Engineer: The target is a DUF3224 domain-containing protein from Actinomycetota: MGSGTMTTLEWQETTWDGRPAADVAAPKMTVAADTATVAGEIEGEVADRWLMTYAADGTARFVGLSTVTGTVAGRTGTFVLRHTGRYDAEGLHTDFTVVAGSGTGELAGIGGDGGLAHTGIEGEPTRYTFDPRFT

The starting nanobody, numbered sequentially along its chain, is: QVQLQESGGGLVQPGGSLRLSCAASGSVLFIQGMGWYRQAPGKQREQVATIYRNGDTKYADSVKGRFTISRDNAKNTVYLQMNSLKPEDTAVYYCNAVVWRSPNRFEDSWGQGTQVTVSS

In silico complex, binder last:
Amino acid sequence: MGSGTMTTLEWQETTWDGRPAADVAAPKMTVAADTATVAGEIEGEVADRWLMTYAADGTARFVGLSTVTGTVAGRTGTFVLRHTGRYDAEGLHTDFTVVAGSGTGELAGIGGDGGLAHTGIEGEPTRYTFDPRFT
Amino acid sequence: QVQLQESGGGLVQPGGSLRLSCAASGSVLFIQGMGWYRQAPGKQREQVATIYRNGDTKYADSVKGRFTISRDNAKNTVYLQMNSLKPEDTAVYYCNAVVWRSPNRFEDSWGQGTQVTVSS
């Protein structure tokens, strides 16, 4: 099991009826896209697509898919992650798994699971854990 | 956007007390934490006290037992009660809010700062 950090580069978010999410108060449902760089167990870049639901009480739940381009354990290629996550009073929490059969190049056959948690402590980077498995 | 407005700074003698306030406005629903940092001349900004949405608190060792952070959720305001003040507490005190932004990120918002001076 390894770990690393993630740095988000861009975030764009729109309600399901097409309005910029920043113009609409919770409760709301949105679609979002972002890109990020990742370091550590994974060295590379991700592109994410999210479906978000925000509650009026300041909590949220979301699911997503990520395309990862980069290197894991010296193997270079691409793969897809599937995410389920939430935000609440305890902070941010996400679980993810590698989509079976999504690996390319030297990452053909990659599997594994991981997670991301962040309590909102100031100045700390966003951290993930990842336990890759190779066939 | 979250905007932060500090108040309550001033000049006080050693052993005295002050109470700082920080009111948040704007997109406050997703604030995960609010608190205070301080910066003395020639030093880096340091964390002083933070209160999180779940009620947990965090204090710098140098202020533990003397400073108390509290929150009024109805007003989106945090307070720093500073007792037993010492000359080394002299600094500009900045309010900070940590706001949830995306599945991968929190973002900081900062107030303009309020001066606290402890001298005889």

Analyst: Nothing here is measured in a lab; structures and outcomes alike are computed predictions.

Engineer: The binder's N104, in CDR3, rests against target M6 and hydrogen-bonds to D34, D48 and, through its backbone, T126. Estimate whether N104G improves, impairs, or maintains binding.

Analyst: It is predicted to impair binding severely. Glycine only grazes target W11, and the pose shifts. The asparagine's hydrogen bonds probably anchor the loop.

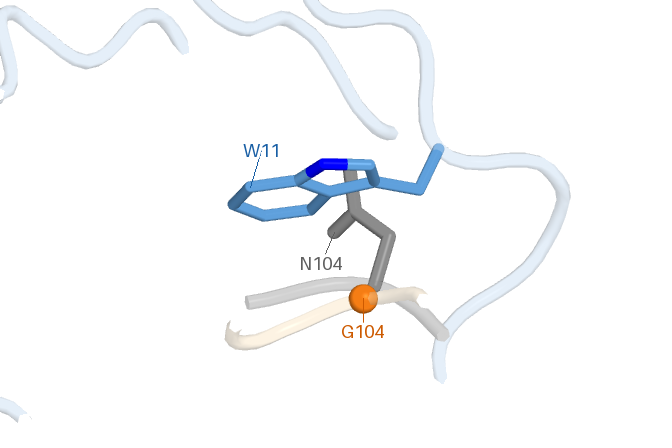
N104G beside target W11, with the old binder laid onto the new pose, the old side chain gray, the new residue orange and the target blue. Throughout, dashed lines are the polar contacts of just the one model drawn; the text follows the consensus of the predictions, so the two can differ.

Engineer: D108 in CDR3 lightly contacts target E122 and G123. Would D108G bind better or worse than the starting design?

Analyst: Better, by prediction, so it is kept. Glycine hardly contacts target E122, but binder N96 gains a hydrogen bond to that glutamate. Removing a nearby negative charge plausibly eases repulsion.

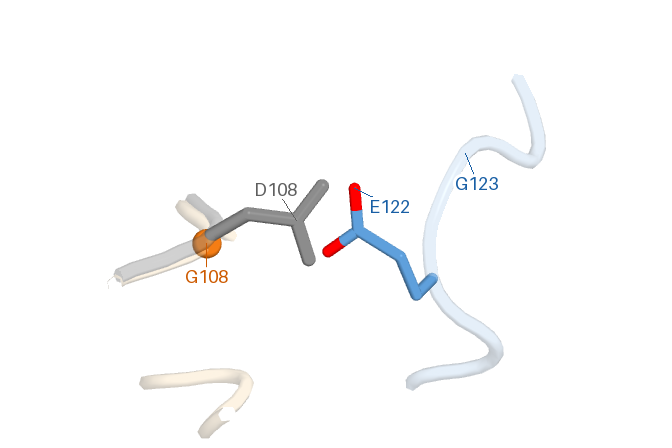
D108G with target E122 and G123.

Engineer: Y52 in CDR2 lies against target I121. Tell me whether Y52V gains or loses affinity.

Analyst: It gains predicted affinity and joins D108G. Valine sits against target G120, as does binder Q32, whose hydrogen bonding moves from the target backbone at A89 and T119 to H118. A smaller side chain may fit this target loop more easily.

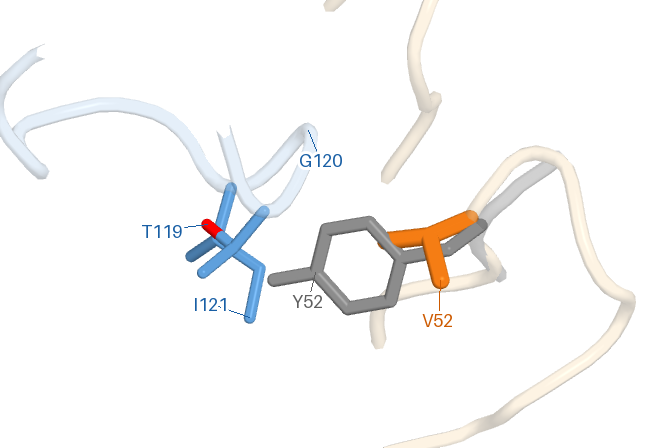
Y52V with target T119, G120 and I121, the old binder laid onto the new pose.

Engineer: S102 in CDR3 contacts target W11. Does S102R improve, impair, or maintain binding?

Analyst: It impairs modelled binding. Arginine still meets W11, while binder R53 trades its hydrogen bond with target Y87 for one with the D88 backbone. These contacts don't clearly explain the loss.

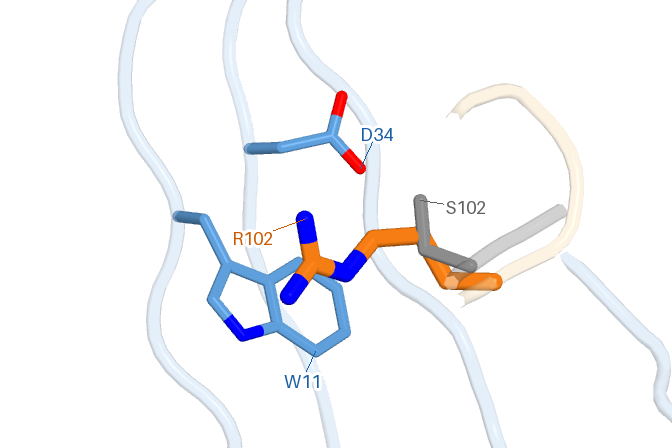
S102R with target W11 and D34.

Engineer: F106 in CDR3 leans on target L92 and H118. Would F106M bind better or worse than the best design so far?

Analyst: Worse, in the prediction. Methionine reaches the same residues, but a flexible chain may fill the space less well than a flat ring.

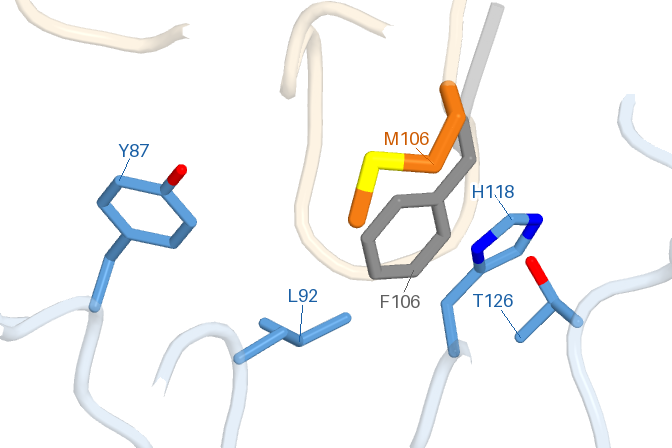
F106M with target Y87, L92, H118 and T126.

Engineer: L29 in CDR1 contacts target G58, T59, D88 and A89. In CDR3, S102 meets target W11, and P103 nestles among W11, W50, M52 and F62. Does L29W/S102E/P103F gain or lose affinity?

Analyst: It loses a great deal of predicted affinity. The new tryptophan only brushes target D57. The glutamate hydrogen-bonds to W11 but lies near the target's negatively charged E13, and the phenylalanine exchanges M52 for L116. Lost packing, repulsion and bulk could each contribute, and this candidate cannot separate them.

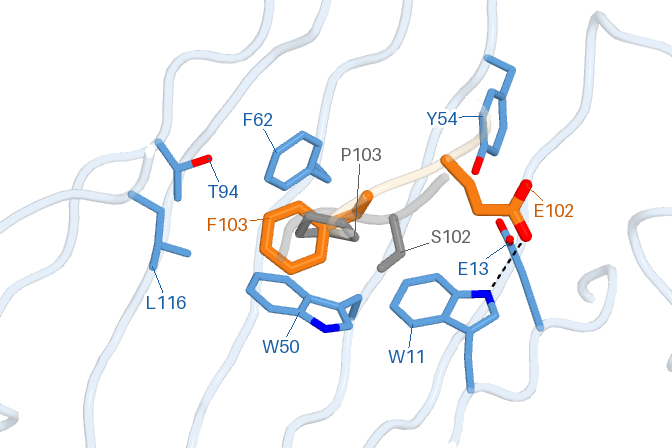
S102E/P103F with target residues including W11, E13, W50, F62 and L116.

Engineer: Binder P103 sits in that cluster of target W11, W50, M52 and F62. Estimate the effect of P103D on binding.

Analyst: Predicted binding is badly impaired. Aspartate hydrogen-bonds to target W50 but loses W11 and M52, and binder N104 loses hydrogen bonds to target T8 and D48. A negative charge probably suits neither the hydrophobic cluster nor the target's nearby D34.

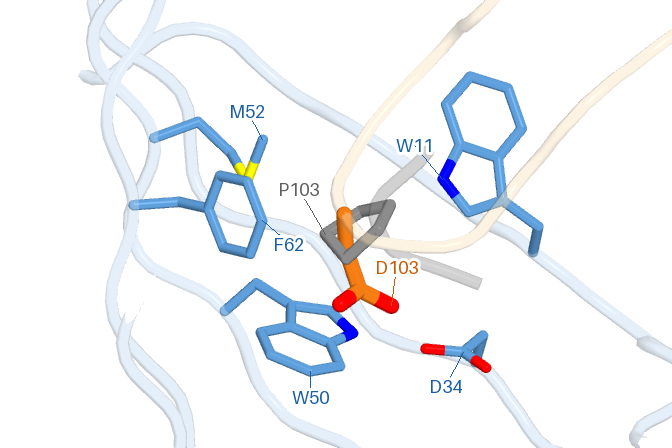
P103D with target W11, D34, W50, M52 and F62.

Engineer: Back to binder F106, against target L92 and H118. Would F106H bind better or worse than the best design so far?

Analyst: It is expected to bind worse. Histidine keeps H118 but loses L92, suggesting that a smaller, more polar ring is a poorer partner for the leucine.

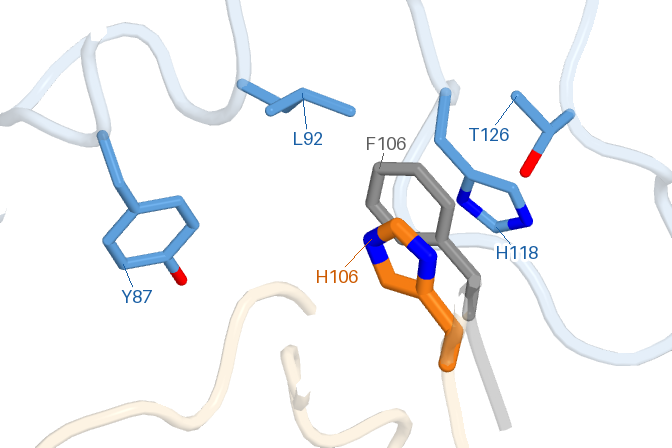
F106H with target Y87, L92, H118 and T126.

Engineer: F30 in CDR1 contacts target Y54, G58, A60 and Y87, while binder V52 and S102 meet target G120 and W11, respectively. Tell me whether F30L/V52N/S102G gains or loses affinity.

Analyst: It gains computed affinity, and all three replacements carry forward alongside D108G. Leucine lies against target G58, T59 and Y87, asparagine hydrogen-bonds to the T119 backbone, and glycine just skims W11. The new hydrogen bond may help, but no single replacement can take the credit.

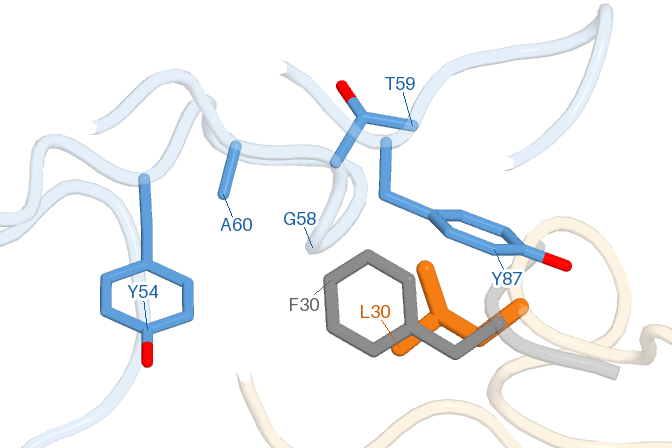
F30L with target Y54, G58, T59, A60 and Y87.

Engineer: N96 in CDR3 rests against target E122 and hydrogen-bonds to it. Does N96Y improve, impair, or maintain binding?

Analyst: It impairs predicted binding. Tyrosine keeps the contact but loses the hydrogen bond, which may need the short amide's geometry.

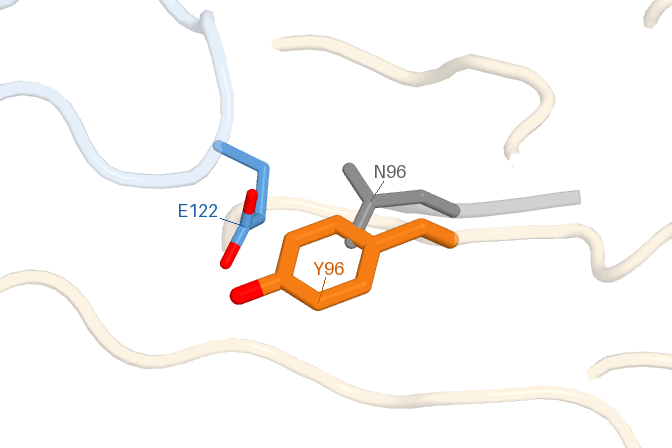
N96Y with target E122.

Engineer: R53 in CDR2 hydrogen-bonds to target Y87 and the A89 backbone, and contacts E90 and G91. Binder P103 occupies the hydrophobic cluster, and F106 meets target Y87, L92 and H118. Would R53S/P103L/F106L bind better or worse than the best design so far?

Analyst: Far worse, by prediction. The binder cannot be placed reliably, so no contacts explain the result or single out a replacement.

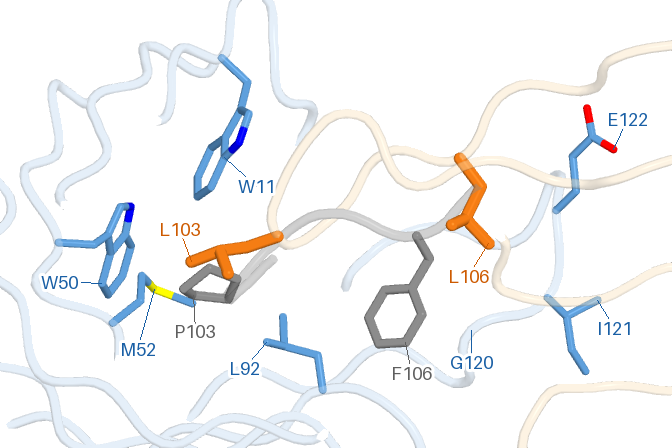
P103L/F106L with target residues including W11, W50, M52 and L92.

Engineer: R101 in CDR3 only grazes target W11. Does R101K gain or lose affinity?

Analyst: Neither; predicted affinity is about the same, and arginine stays. Lysine keeps the charge and the marginal contact, so there is probably little to disturb.

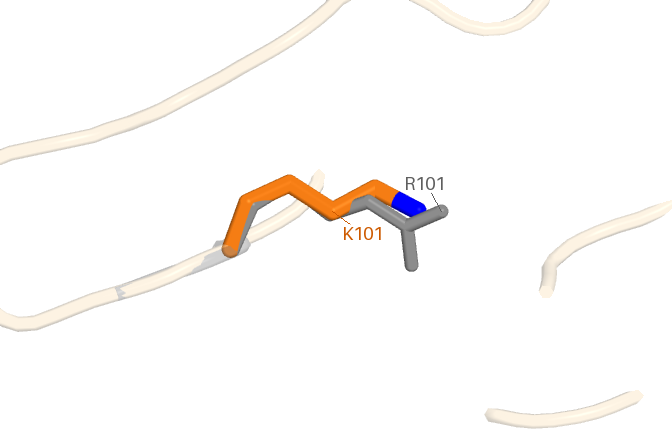
R101K, with no target residue close enough to draw.

Engineer: R105 in CDR3 lies along target T8 and W11. Estimate whether R105I improves, impairs, or maintains binding.

Analyst: It roughly maintains modelled binding and is not adopted. Isoleucine covers the same residues, suggesting that packing matters more than charge here.

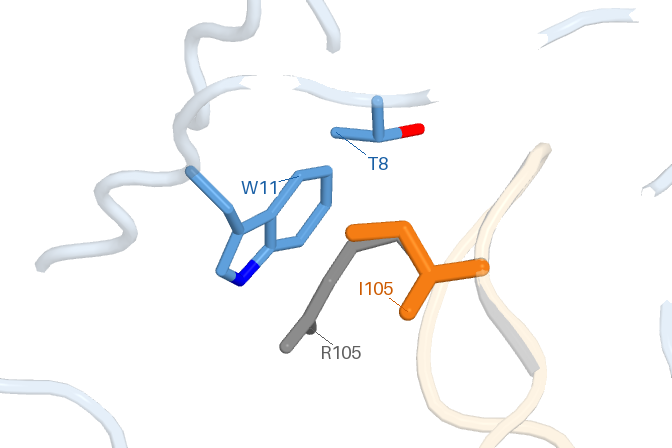
R105I with target T8 and W11.

Engineer: Binder N96 still hydrogen-bonds to target E122. Would N96K bind better or worse than the best design so far?

Analyst: It is predicted to bind far worse. Lysine forms a salt bridge with E122, yet binder W110, R105 and F106 lose contact with target E122, T8 and Y87, respectively. As with tyrosine, the larger side chain may fit poorly, despite its complementary charge.

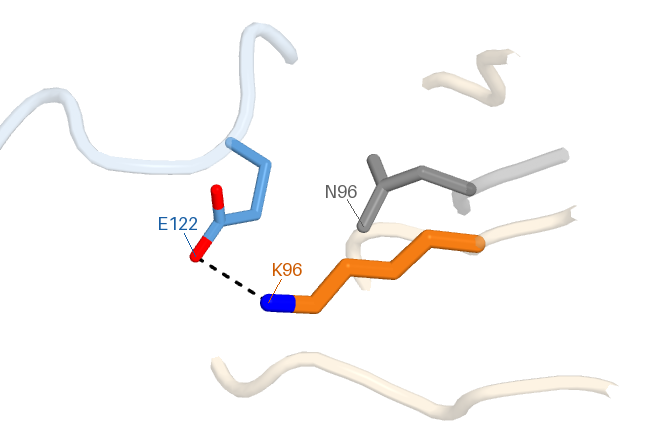
N96K with target E122.

Engineer: T50 in CDR2 contacts target I121. In CDR3, W100 sits against target M52, A60, F62 and Y87, and R101 brushes target W11. Tell me whether T50V/W100T/R101S gains or loses affinity.

Analyst: Predicted affinity falls sharply. Valine keeps I121 and serine stays peripheral, but threonine retains only Y87. Binder Q32 also loses its hydrogen bonds to target Y87 and H118. Removing the large tryptophan ring is a plausible cause, though no candidate isolates it.

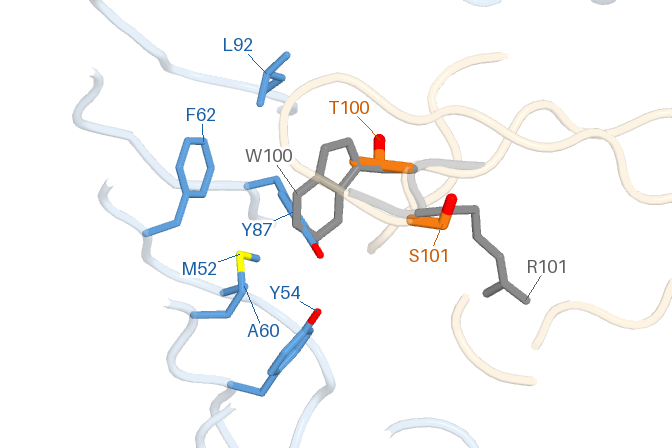
W100T/R101S with target M52, Y54, A60, F62, Y87 and L92.

Engineer: Binder P103 contacts target W11, W50, M52 and F62. Does P103L alone improve, impair, or maintain binding?

Analyst: It greatly impairs computed binding. Leucine reaches the same residues, but binder N104 loses its backbone hydrogen bond to target T8 and its bond to D34, and binder W100 loses target M52. Proline probably shapes the loop for its neighbors, which would also fit the aspartate result.

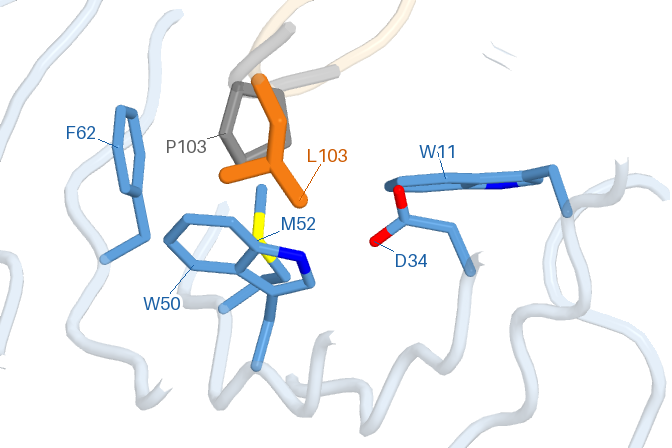
P103L with target W11, D34, W50, M52 and F62.

Engineer: Which design is best overall?

Analyst: F30L/Y52N/S102G/D108G, predicted to bind far better than the start, with a confidently modelled interface: QVQLQESGGGLVQPGGSLRLSCAASGSVLLIQGMGWYRQAPGKQREQVATINRNGDTKYADSVKGRFTISRDNAKNTVYLQMNSLKPEDTAVYYCNAVVWRGPNRFEGSWGQGTQVTVSS

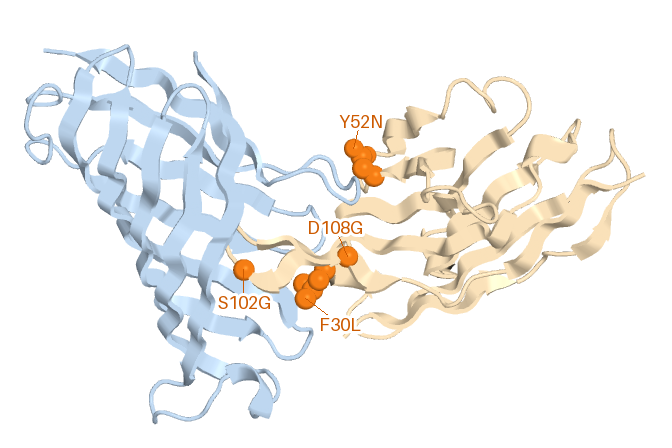
The final complex, with the target pale blue, the binder pale orange and side chains that differ from the start as orange spheres.

Engineer: What does this target want from a binder?

Analyst: The predictions favor a CDR3 that covers the hydrophobic face of the target's strands. That means proline at 103 against target W11, W50, M52 and F62, phenylalanine at 106 against L92 and H118, and probably tryptophan at 100. Beside them, binder N104 supplies hydrogen bonds to target T8, D34 and D48.

Along the target loop from H118 to E122, they favor compact binder residues: asparagine at 96, something smaller than tyrosine at 52, and glycine over aspartate at 108. Binder Q32 and R53 hydrogen-bond to target Y87, and L29 and L30 contact the target's D57 to T59 stretch, though none is tested alone. Binder positions 101 and 105 tolerate lysine and isoleucine, respectively.

The predictions argue against replacing binder P103, stripping the side chain from N104, or putting arginine at 102 or a large residue at 96, even one that offers a salt bridge.